# Editing a minibinder against diaminobutyrate--2-oxoglutarate aminotransferase

Target sequence: MQASELERLFNDWARPRWQTRLAGGYDEPLYLPVSETGAGEAEIRYREDSVNSALHEIAHWMIAGARRRQQVDYGYWYAPDGRDAAQQAEFERLEVRPQALEWWMAEKLGVRFWVSADNLAAGIGPSPAFCESVAREAARMAAGEGIPPRARDWVGHLERHGYAQRVLPALFTTKRL

Starting binder: QDARDEFDEWVLNYYLDMLDEALRENGLTLSEAQLRAAARAILDRYGILDAESLDRALDEFIAYYRENPSYFEELANQ

In silico complex, binder last:
């Protein structure tokens, strides 16, 4: 799957329902609420033509509540470099759910998932504990637990467009990370 | 220290968003001040505000609300 196809699939669902569009071709991810775009729509920006960057930003948007969707967000998909061990552990805990959701959606779409402790920026490998937590949470989502309502609704839309692939909990093991 | 404070505020904002979204899914919309008061109560009860304490607090809060809906009305009116 190409990022342009994913962008079309998301935008067909999100624009009429959430006044939100996904857009690529940027150097860095960014979320702009409606108040900041001047275009009547919020904007989810992903890096270049990367399908993985697009899914990562979608997953964070699916987790973000109504409160956060009214904020400009540089950190939805990004955290500062130079975190100490305690900060890194907290960052990883906060990334478990978004990256589990990203992985589950990637499997629905036949896209390969890559775990990232700091998203795309540092290239430092994630901790084993983080990988295990992501796999466990993705398996829970495959069993029907912990999926945000917007994500469940969008997956239903994807299924109507031919992405009706069953994704079993057993798929989500750290061996595949 | 300034970088540490910015990270802590980012973490808090993330947890406030999680709390707010879970409450909205159960029919409750708190003001910013009420939301911060609820987060403070979780911290006081569990000694830490993190995803685990929030999950436990939300499960208990929602269960208690379903049996005692006036509690949420009182909290929202403070």
């Amino acid at each position: 799957m190409q990022a342009s196809e994913l962008e079309r699939l998301f935008n067909d669902w999100a624009r009429p329902r959430w006044q939100t569009r996904l857009a690529g071709g940027y150097d860095e991810p960014l979320y702009l609420p409606v108040s900041e775009t001047g275009a009547g729509e919020a904007e989810i920006r992903y890096r270049e033509d990367s399908v993985n960057s697009a899914l990562h930003e979608i997953a964070h948007w699916m987790i973000a509540g109504a409160r956060r969707r009214q904020q400009v967000d540089y950190g939805y998909w990004y955290a500062p470099d130079g975190r100490d061990a305690a900060q890194q552990a907290e960052f990883e805990r906060l990334e478990v759910r978004p990256q589990a959701l990203e992985w589950w959606m990637a499997e629905k779409l036949g896209v390969r998932f890559w775990v990232s402790a700091d998203n795309l920026a540092a290239g430092i490998g994630p901790s084993p504990a983080f990988c295990e937590s992501v796999a466990r949470e993705a398996a829970r989502m495959a069993a029907g637990e912990g999926i945000p309502p917007r994500a469940r609704d969008w997956v239903g839309h994807l299924e109507r467009h031919g992405y009706a692939q069953r994704v079993l909990p057993a798929l989500f093991t750290t061996k595949r990370l | 220290q300034d970088a540490r404070d910015e990270f802590d505020e980012w973490v808090l904002n993330y947890y406030l968003d999680m709390l707010d979204e879970a409450l909205r899914e159960n029919g409750l919309t708190l003001s910013e001040a009420q939301l911060r008061a609820a987060a403070r109560a979780i911290l006081d009860r569990y000694g830490i505000l993190d995803a685990e304490s929030l999950d436990r607090a939300l499960d208990e809060f929602i269960a208690y609300y379903r049996e005692n809906p006036s509690y949420f009305e009182e909290l929202a009116n403070q």

All structures and binding outcomes here are computed predictions, not measurements.

## 1. E21K/E32N/L35A

Q: Binder Glu21, in helix 1, packs on target Gly65 and hydrogen-bonds to the Ala66 backbone. In helix 2, Glu32 forms a salt bridge with target Arg67, which Leu35 grazes. What does E21K/E32N/L35A do?

A: The model finds this candidate far less likely to bind, and cannot place it reliably. Removing negative charge near Arg67 may contribute. The starting binder remains the working design.

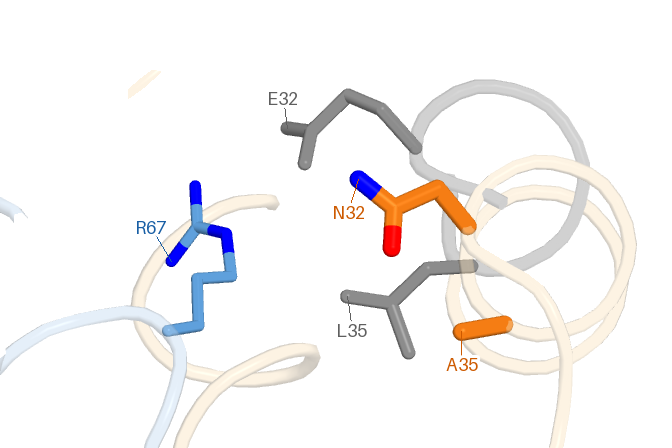
E32N/L35A overlaid on the earlier pose near target Arg67, with old side chains gray, new ones orange and target residues blue. Throughout, dashed lines are the polar contacts of just the one model drawn; the text follows the consensus of the predictions, so the two can differ.

## 2. F7L/D17E/R24Y

Q: Along binder helix 1, Phe7 packs on target Arg83, Gln87 and Glu90, Asp17 hydrogen-bonds to the backbone of target Gly65 and Arg68, and Arg24 rests on target Ala66. How does F7L/D17E/R24Y fare?

A: Binding becomes far less likely, by the model, and no trustworthy pose emerges. Glutamate keeps aspartate's charge, but may be too long for the same backbone bonds.

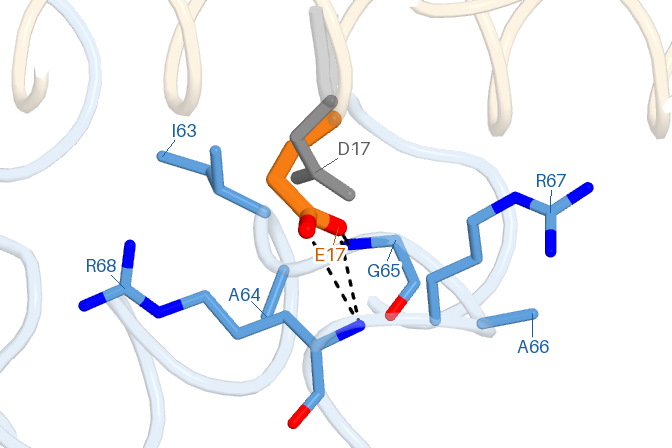
D17E beside target residues Ile63 to Arg68.

## 3. D17F/L35I

Q: Binder Asp17 holds the target backbone at Gly65 and Arg68, while Leu35 brushes target Arg67. What follows from D17F/L35I?

A: This candidate is modelled as far less likely to bind, with no dependable pose. Phenylalanine's ring cannot replace aspartate's hydrogen bonds, a plausible cause.

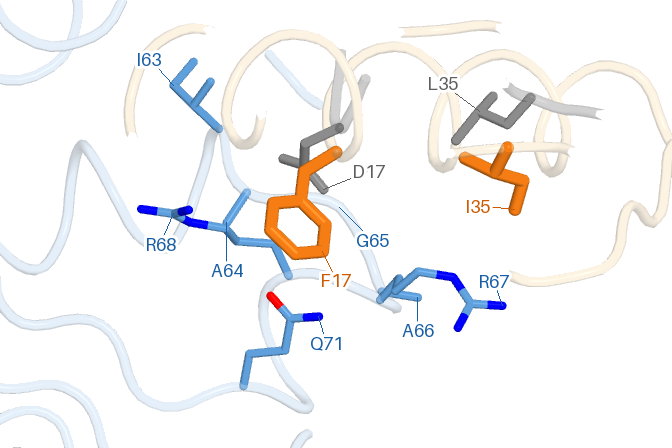
D17F/L35I near target Gly65, Arg67 and Arg68.

## 4. R4T/D17E/E21F

Q: Binder Arg4, early in helix 1, pairs with target Asp84 and packs on Gln87. Asp17 and Glu21 bond to the target backbone around Gly65. What about R4T/D17E/E21F?

A: The model rates it far less likely to bind and leaves its placement uncertain. Removing a salt bridge while altering both backbone partners probably weakens separate anchors at once.

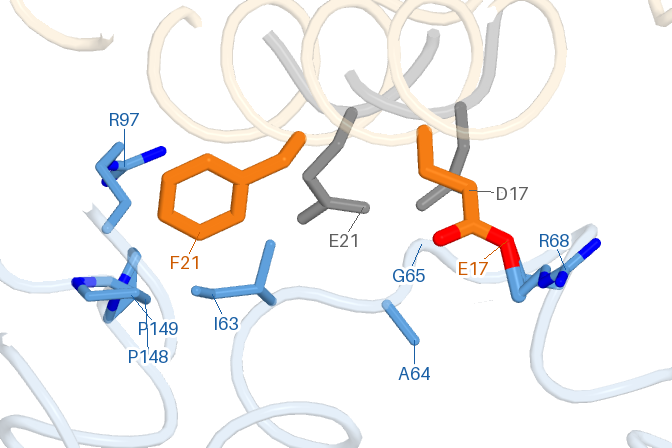
D17E/E21F near target Ala64, Gly65 and Arg68.

## 5. Y15F/L16M/L35F

Q: In binder helix 1, Tyr15 hydrogen-bonds to target Glu90 and packs on Leu94. Leu16 lies against target Arg67, which Leu35 just reaches. How does Y15F/L16M/L35F compare?

A: By the model, it is far less likely to bind, and lacks a credible pose. The lost tyrosine hydroxyl or added bulk at position 35 could be responsible.

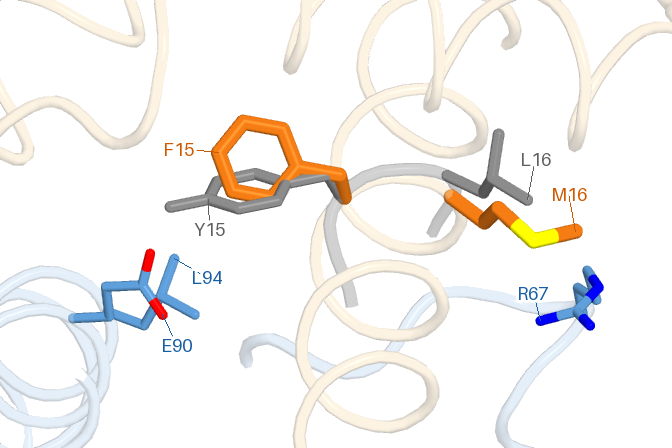
Y15F/L16M with target Arg67, Glu90 and Leu94.

## 6. F7L/I48T

Q: Binder Phe7 covers target Arg83, Gln87 and Glu90. Ile48, in the loop before helix 3, has no lasting target contact. What does F7L/I48T do?

A: The candidate is more likely to bind, by the model, and becomes the working design. The pose shifts. Leu7 keeps target Gln87 and Glu90, while Thr48 hydrogen-bonds to Glu90, packs on it and Leu94, and makes a backbone hydrogen bond with Arg93. Binder Arg4 trades target Asp84 for Glu90, and binder Met18 meets target Ile63. Engaging the loop may explain the gain, though neither edit is tested alone.

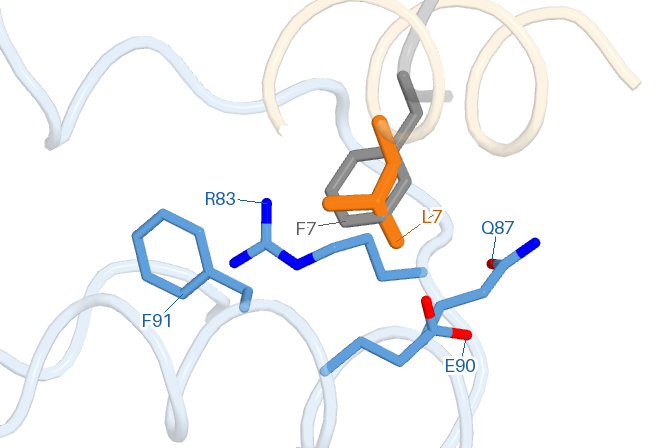
F7L with target Arg83, Gln87, Glu90 and Phe91.

## 7. Y14M/D17Y/M18W

Q: Midway along binder helix 1, Tyr14 packs on target Leu94, Asp17 bonds to the Gly65 and Arg68 backbone, and Met18 touches Ile63. What happens with Y14M/D17Y/M18W?

A: Predicted binding is far less likely, with no reliable pose. Large rings at positions 17 and 18 may crowd a close fit, and Asp17's carboxylate is gone.

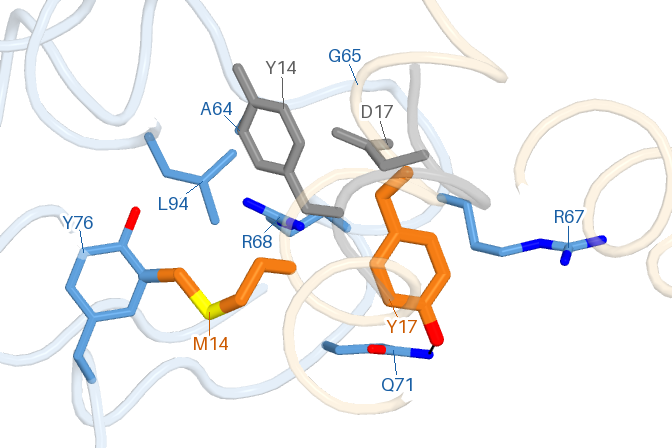
Y14M/D17Y near target Gly65, Arg68 and Leu94.

## 8. E21D/R24Q

Q: Binder Glu21 packs on target Gly65 and bonds to the backbone of Ala66, where Arg24 also rests. How does E21D/R24Q fare?

A: The model judges it far less likely to bind and settles on no clear pose. Aspartate may be too short to reach the Ala66 backbone, though losing Arg24 could also matter.

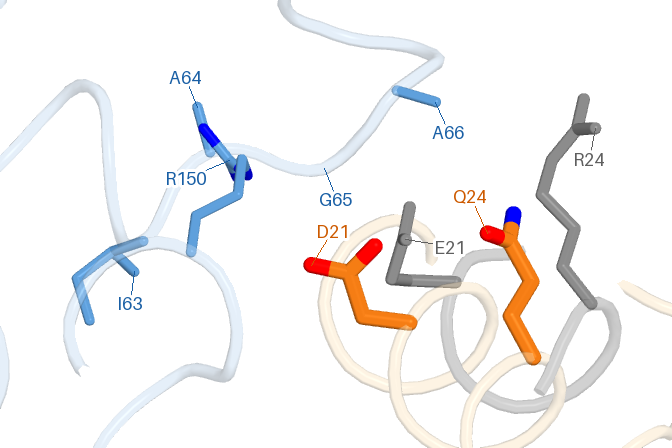
E21D/R24Q near target Gly65 and Ala66.

## 9. Y15W/E21Y

Q: Binder Tyr15 now only skims target Leu94, while Glu21 still engages target Gly65 and Ala66. What comes of Y15W/E21Y?

A: It is far less likely to bind, by the model, and its position is unresolved. A bulky ring probably substitutes poorly for a carboxylate facing target backbone.

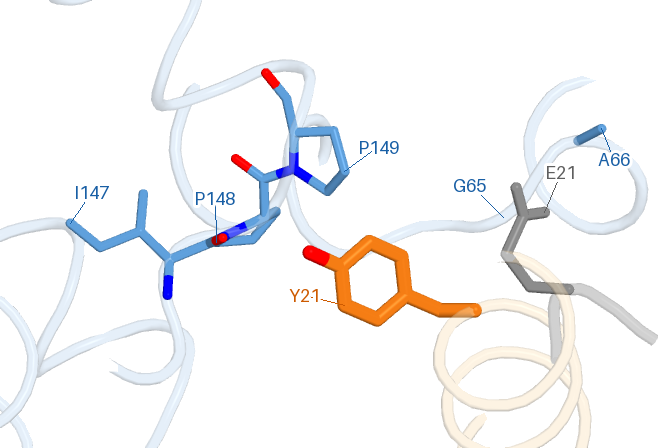
E21Y near target Gly65, Ala66 and Pro148.

## 10. D20Q/E21V/D55Q

Q: In binder helix 1, Asp20 grazes target Arg67 and Glu21 bonds to the Ala66 backbone. Asp55, in helix 3, pairs with target Arg97. What does D20Q/E21V/D55Q do?

A: Binding is far less likely in the model, which offers no convincing pose. Neutralizing three acids likely costs attraction to this arginine-rich surface.

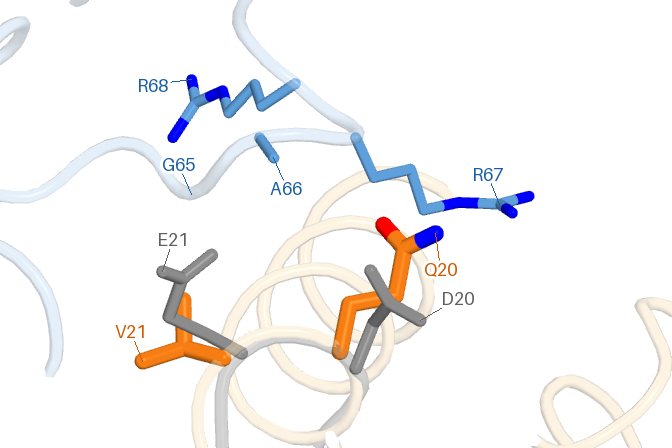
D20Q/E21V overlaid on the earlier pose, beside target residues Gly65 to Arg68.

## 11. L7M/L16I/T48V

Q: Binder Leu7 packs on target Gln87 and Glu90, and Leu16 brushes Arg67. Thr48 contacts target Glu90, Arg93 and Leu94. How does L7M/L16I/T48V compare?

A: It is about as likely to bind, by the model, so the working design stands. Met7 packs on target Gln87 and Phe91, and Ile16 on Arg67. Val48 loses the hydrogen bond to Glu90 but keeps the packing and the backbone bond with Arg93. Threonine's shape may matter more than its hydroxyl, unless other changes compensate.

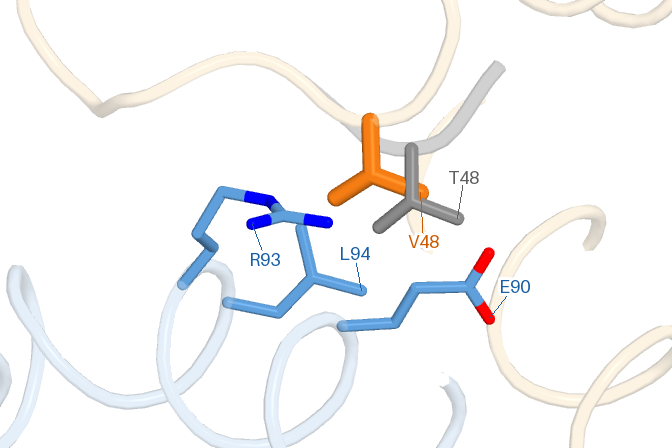
T48V with target Glu90, Arg93 and Leu94.

## 12. A51P/E52A/N77A

Q: In binder helix 3, Ala51 packs on target Arg97 and Glu52 barely reaches it. Asn77, in helix 4, makes no steady contact. What about A51P/E52A/N77A?

A: The model makes this candidate more likely to bind, and it is the new working design. Pro51 packs on target Val96, Arg97 and Glu137, with a backbone hydrogen bond to Arg97. Ala52 meets target Arg140, which binder Asp55 now pairs with, while Ala77 remains out of contact. Proline suits the start of a helix and may steady it while covering more target surface.

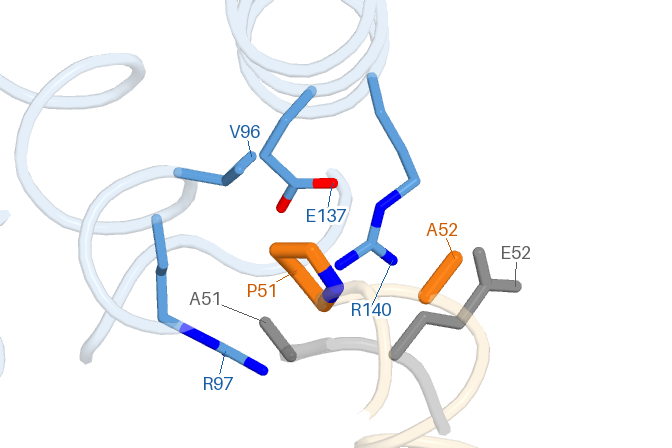
A51P/E52A with target Val96, Arg97, Glu137 and Arg140.

## 13. V11I/D20E/D50E

Q: In binder helix 1, Val11 packs on target Glu90 and Leu94, and Asp20 skims Arg67. Loop residue Asp50 has no regular partner. What follows from V11I/D20E/D50E?

A: Binding is more likely, by the model, and the working design takes these edits. Ile11 keeps the same partners, and Glu20 forms a salt bridge with target Arg67. Glu50 packs on target Arg93, hydrogen-bonds to Ser133 and pairs with Arg136. Glutamate's extra carbon seems to bring both charges within reach, although the edits share the credit.

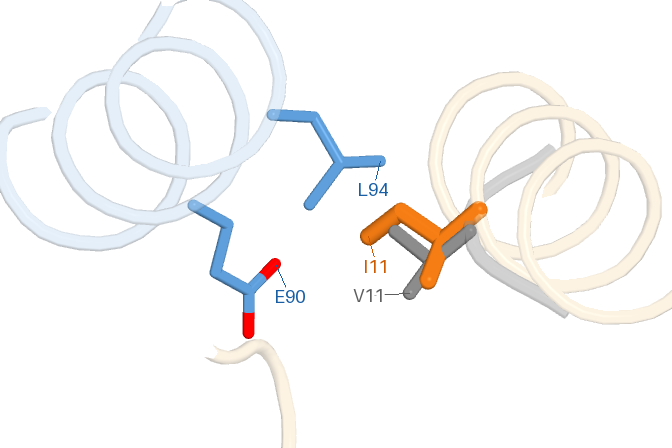
V11I with target Glu90 and Leu94.

## 14. L7F/Y14W/L35R

Q: Binder Leu7 packs on target Trp77 and Gln87, Tyr14 on target Arg68 and Leu94, and Leu35 grazes Arg67. How does L7F/Y14W/L35R fare?

A: The candidate is far less likely to bind, the model predicts. Phe7 exchanges target Trp77 for Arg83, Trp14 keeps tyrosine's partners, and Arg35 puts positive charge beside target Arg67. Binder Asp17 loses Arg67, and Arg4 its bridge to target Glu90. Repulsion and larger rings may both disturb the fit.

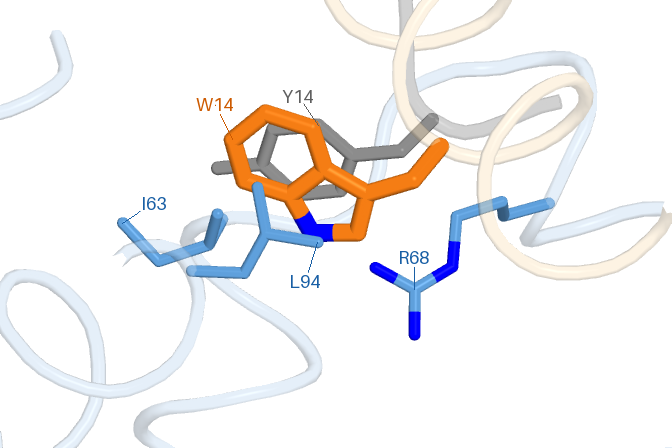
Y14W with target Ile63, Arg68 and Leu94.

## 15. L16Y/E20Y/E50W

Q: Binder Leu16 packs on target Arg67 and Glu20 pairs with it, while Glu50 engages target Arg93, Ser133 and Arg136. What does L16Y/E20Y/E50W do?

A: By the model, binding is far less likely, and no pose is dependable. Aromatic rings can stack on arginine, but here they apparently cannot replace the salt bridges.

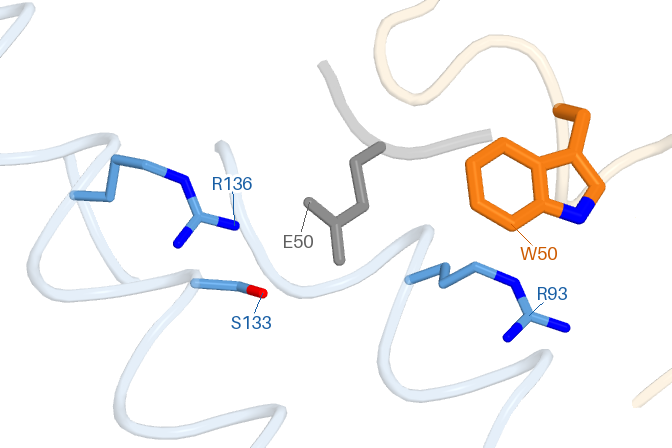
E50W overlaid on the earlier pose, with target Arg93, Ser133 and Arg136.

## 16. Y14F/S53E

Q: Binder Tyr14 packs on target Arg68 and Leu94. Ser53, in helix 3, has no steady contact. How does Y14F/S53E compare?

A: The model finds it less likely to bind. Phe14 keeps target Leu94 but leaves Arg68 for Ile63 and Tyr76, and Glu53 finds no partner. Binder Asn13 loses its hydrogen bond to target Gln71, and Asp17 loses Arg67. Without its hydroxyl, the ring may settle into a greasier spot and displace its neighbors.

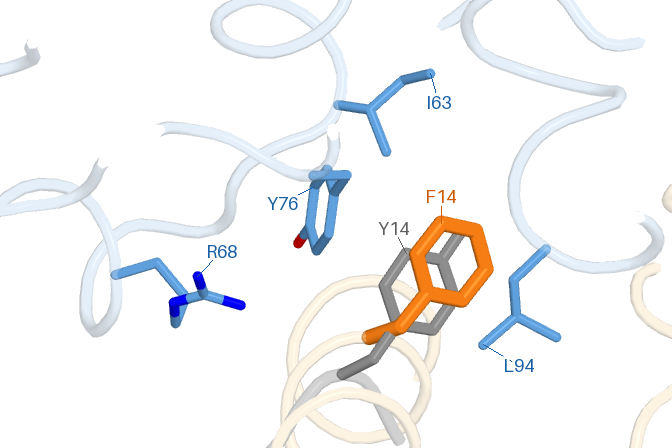
Y14F with target Ile63, Arg68, Tyr76 and Leu94.

## 17. Y14F/L16K/E32D

Q: Binder Tyr14 lies against target Arg68 and Leu94. Leu16 packs on target Arg67, and Glu32 pairs with it. What happens with Y14F/L16K/E32D?

A: This one is modelled as far less likely to bind. Phe14 again swaps target Arg68 for Ile63, Lys16 makes no steady contact, and Asp32 scarcely reaches Arg67. Lysine's positive charge and aspartate's shorter reach probably add to the cost of changing Tyr14.

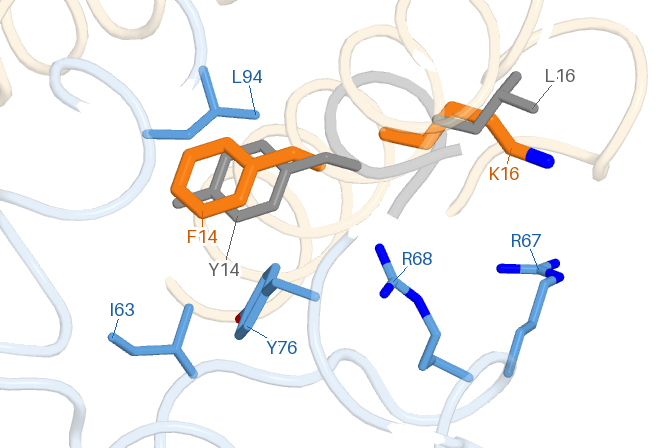
Y14F/L16K near target Ile63, Arg67, Arg68 and Leu94.

## 18. A3M/E6K/L49F

Q: In binder helix 1, Ala3 grazes target Trp77, Pro80 and Gln87, and Glu6 brushes Trp77. Loop residue Leu49 skims target Arg93 and Leu94. What comes of A3M/E6K/L49F?

A: It is far less likely to bind, by the model. The pose shifts, Met3 and Lys6 have no steady contacts, and Phe49 just reaches target Glu90. Binder Arg4, Trp10 and Met18 lose target Glu90, Leu94 and Ile63, respectively. The edited residues' light contacts do not explain so large a drop.

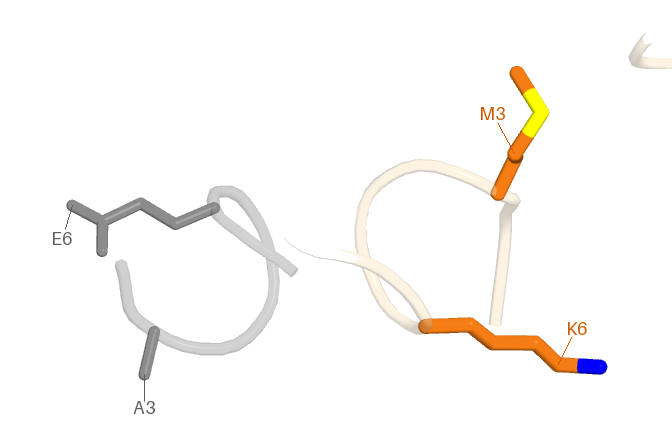
A3M/E6K with the old binder overlaid on the new pose and no target residue near enough to draw.

## The final design

The best design is candidate 13, which carries F7L/V11I/D20E/I48T/D50E/A51P/E52A/N77A. By the model, it is far more likely to bind than the starting binder, and its interface is confidently predicted.

Final binder: QDARDELDEWILNYYLDMLEEALRENGLTLSEAQLRAAARAILDRYGTLEPASLDRALDEFIAYYRENPSYFEELAAQ

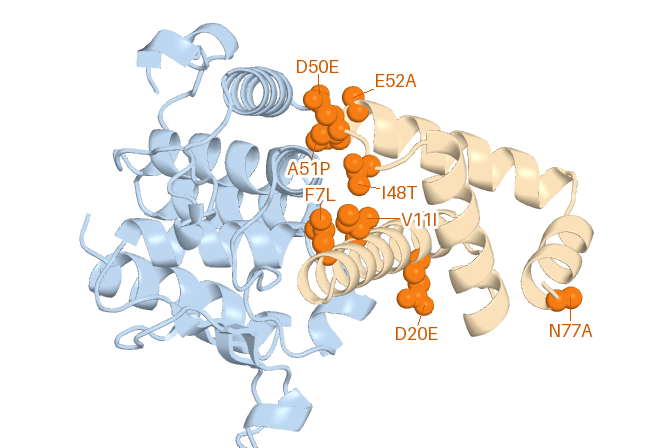
The final complex, with the target pale blue, the binder pale orange and side chains that differ from the start as orange spheres.

## What this target wants

The predictions favor acids of suitable length. Binder Asp17 and Glu21 hold the target backbone from Gly65 to Arg68, and every candidate replacing either is far less likely to bind in the model, though always alongside other edits. Binder Glu20 and Glu32 pair with target Arg67, Glu50 with Arg136, and Asp55 with Arg97. Against target Glu90, the binder supplies a positive charge, Arg4.

For packing, the predictions favor binder Trp10, Ile11 and Tyr14 around target Leu94, Met18 on target Ile63, and flexible or branched nonpolar side chains at binder positions 7 and 16. A small branched residue at 48, followed by Pro51 and Ala52, extends the interface from target Arg93 to Arg140.

They disfavor added positive charge near target Arg67, aromatic rings in place of the interface acids, and replacing binder Tyr14. Even an exchange between aspartate and glutamate calls for care, since the preferred length appears to differ by position.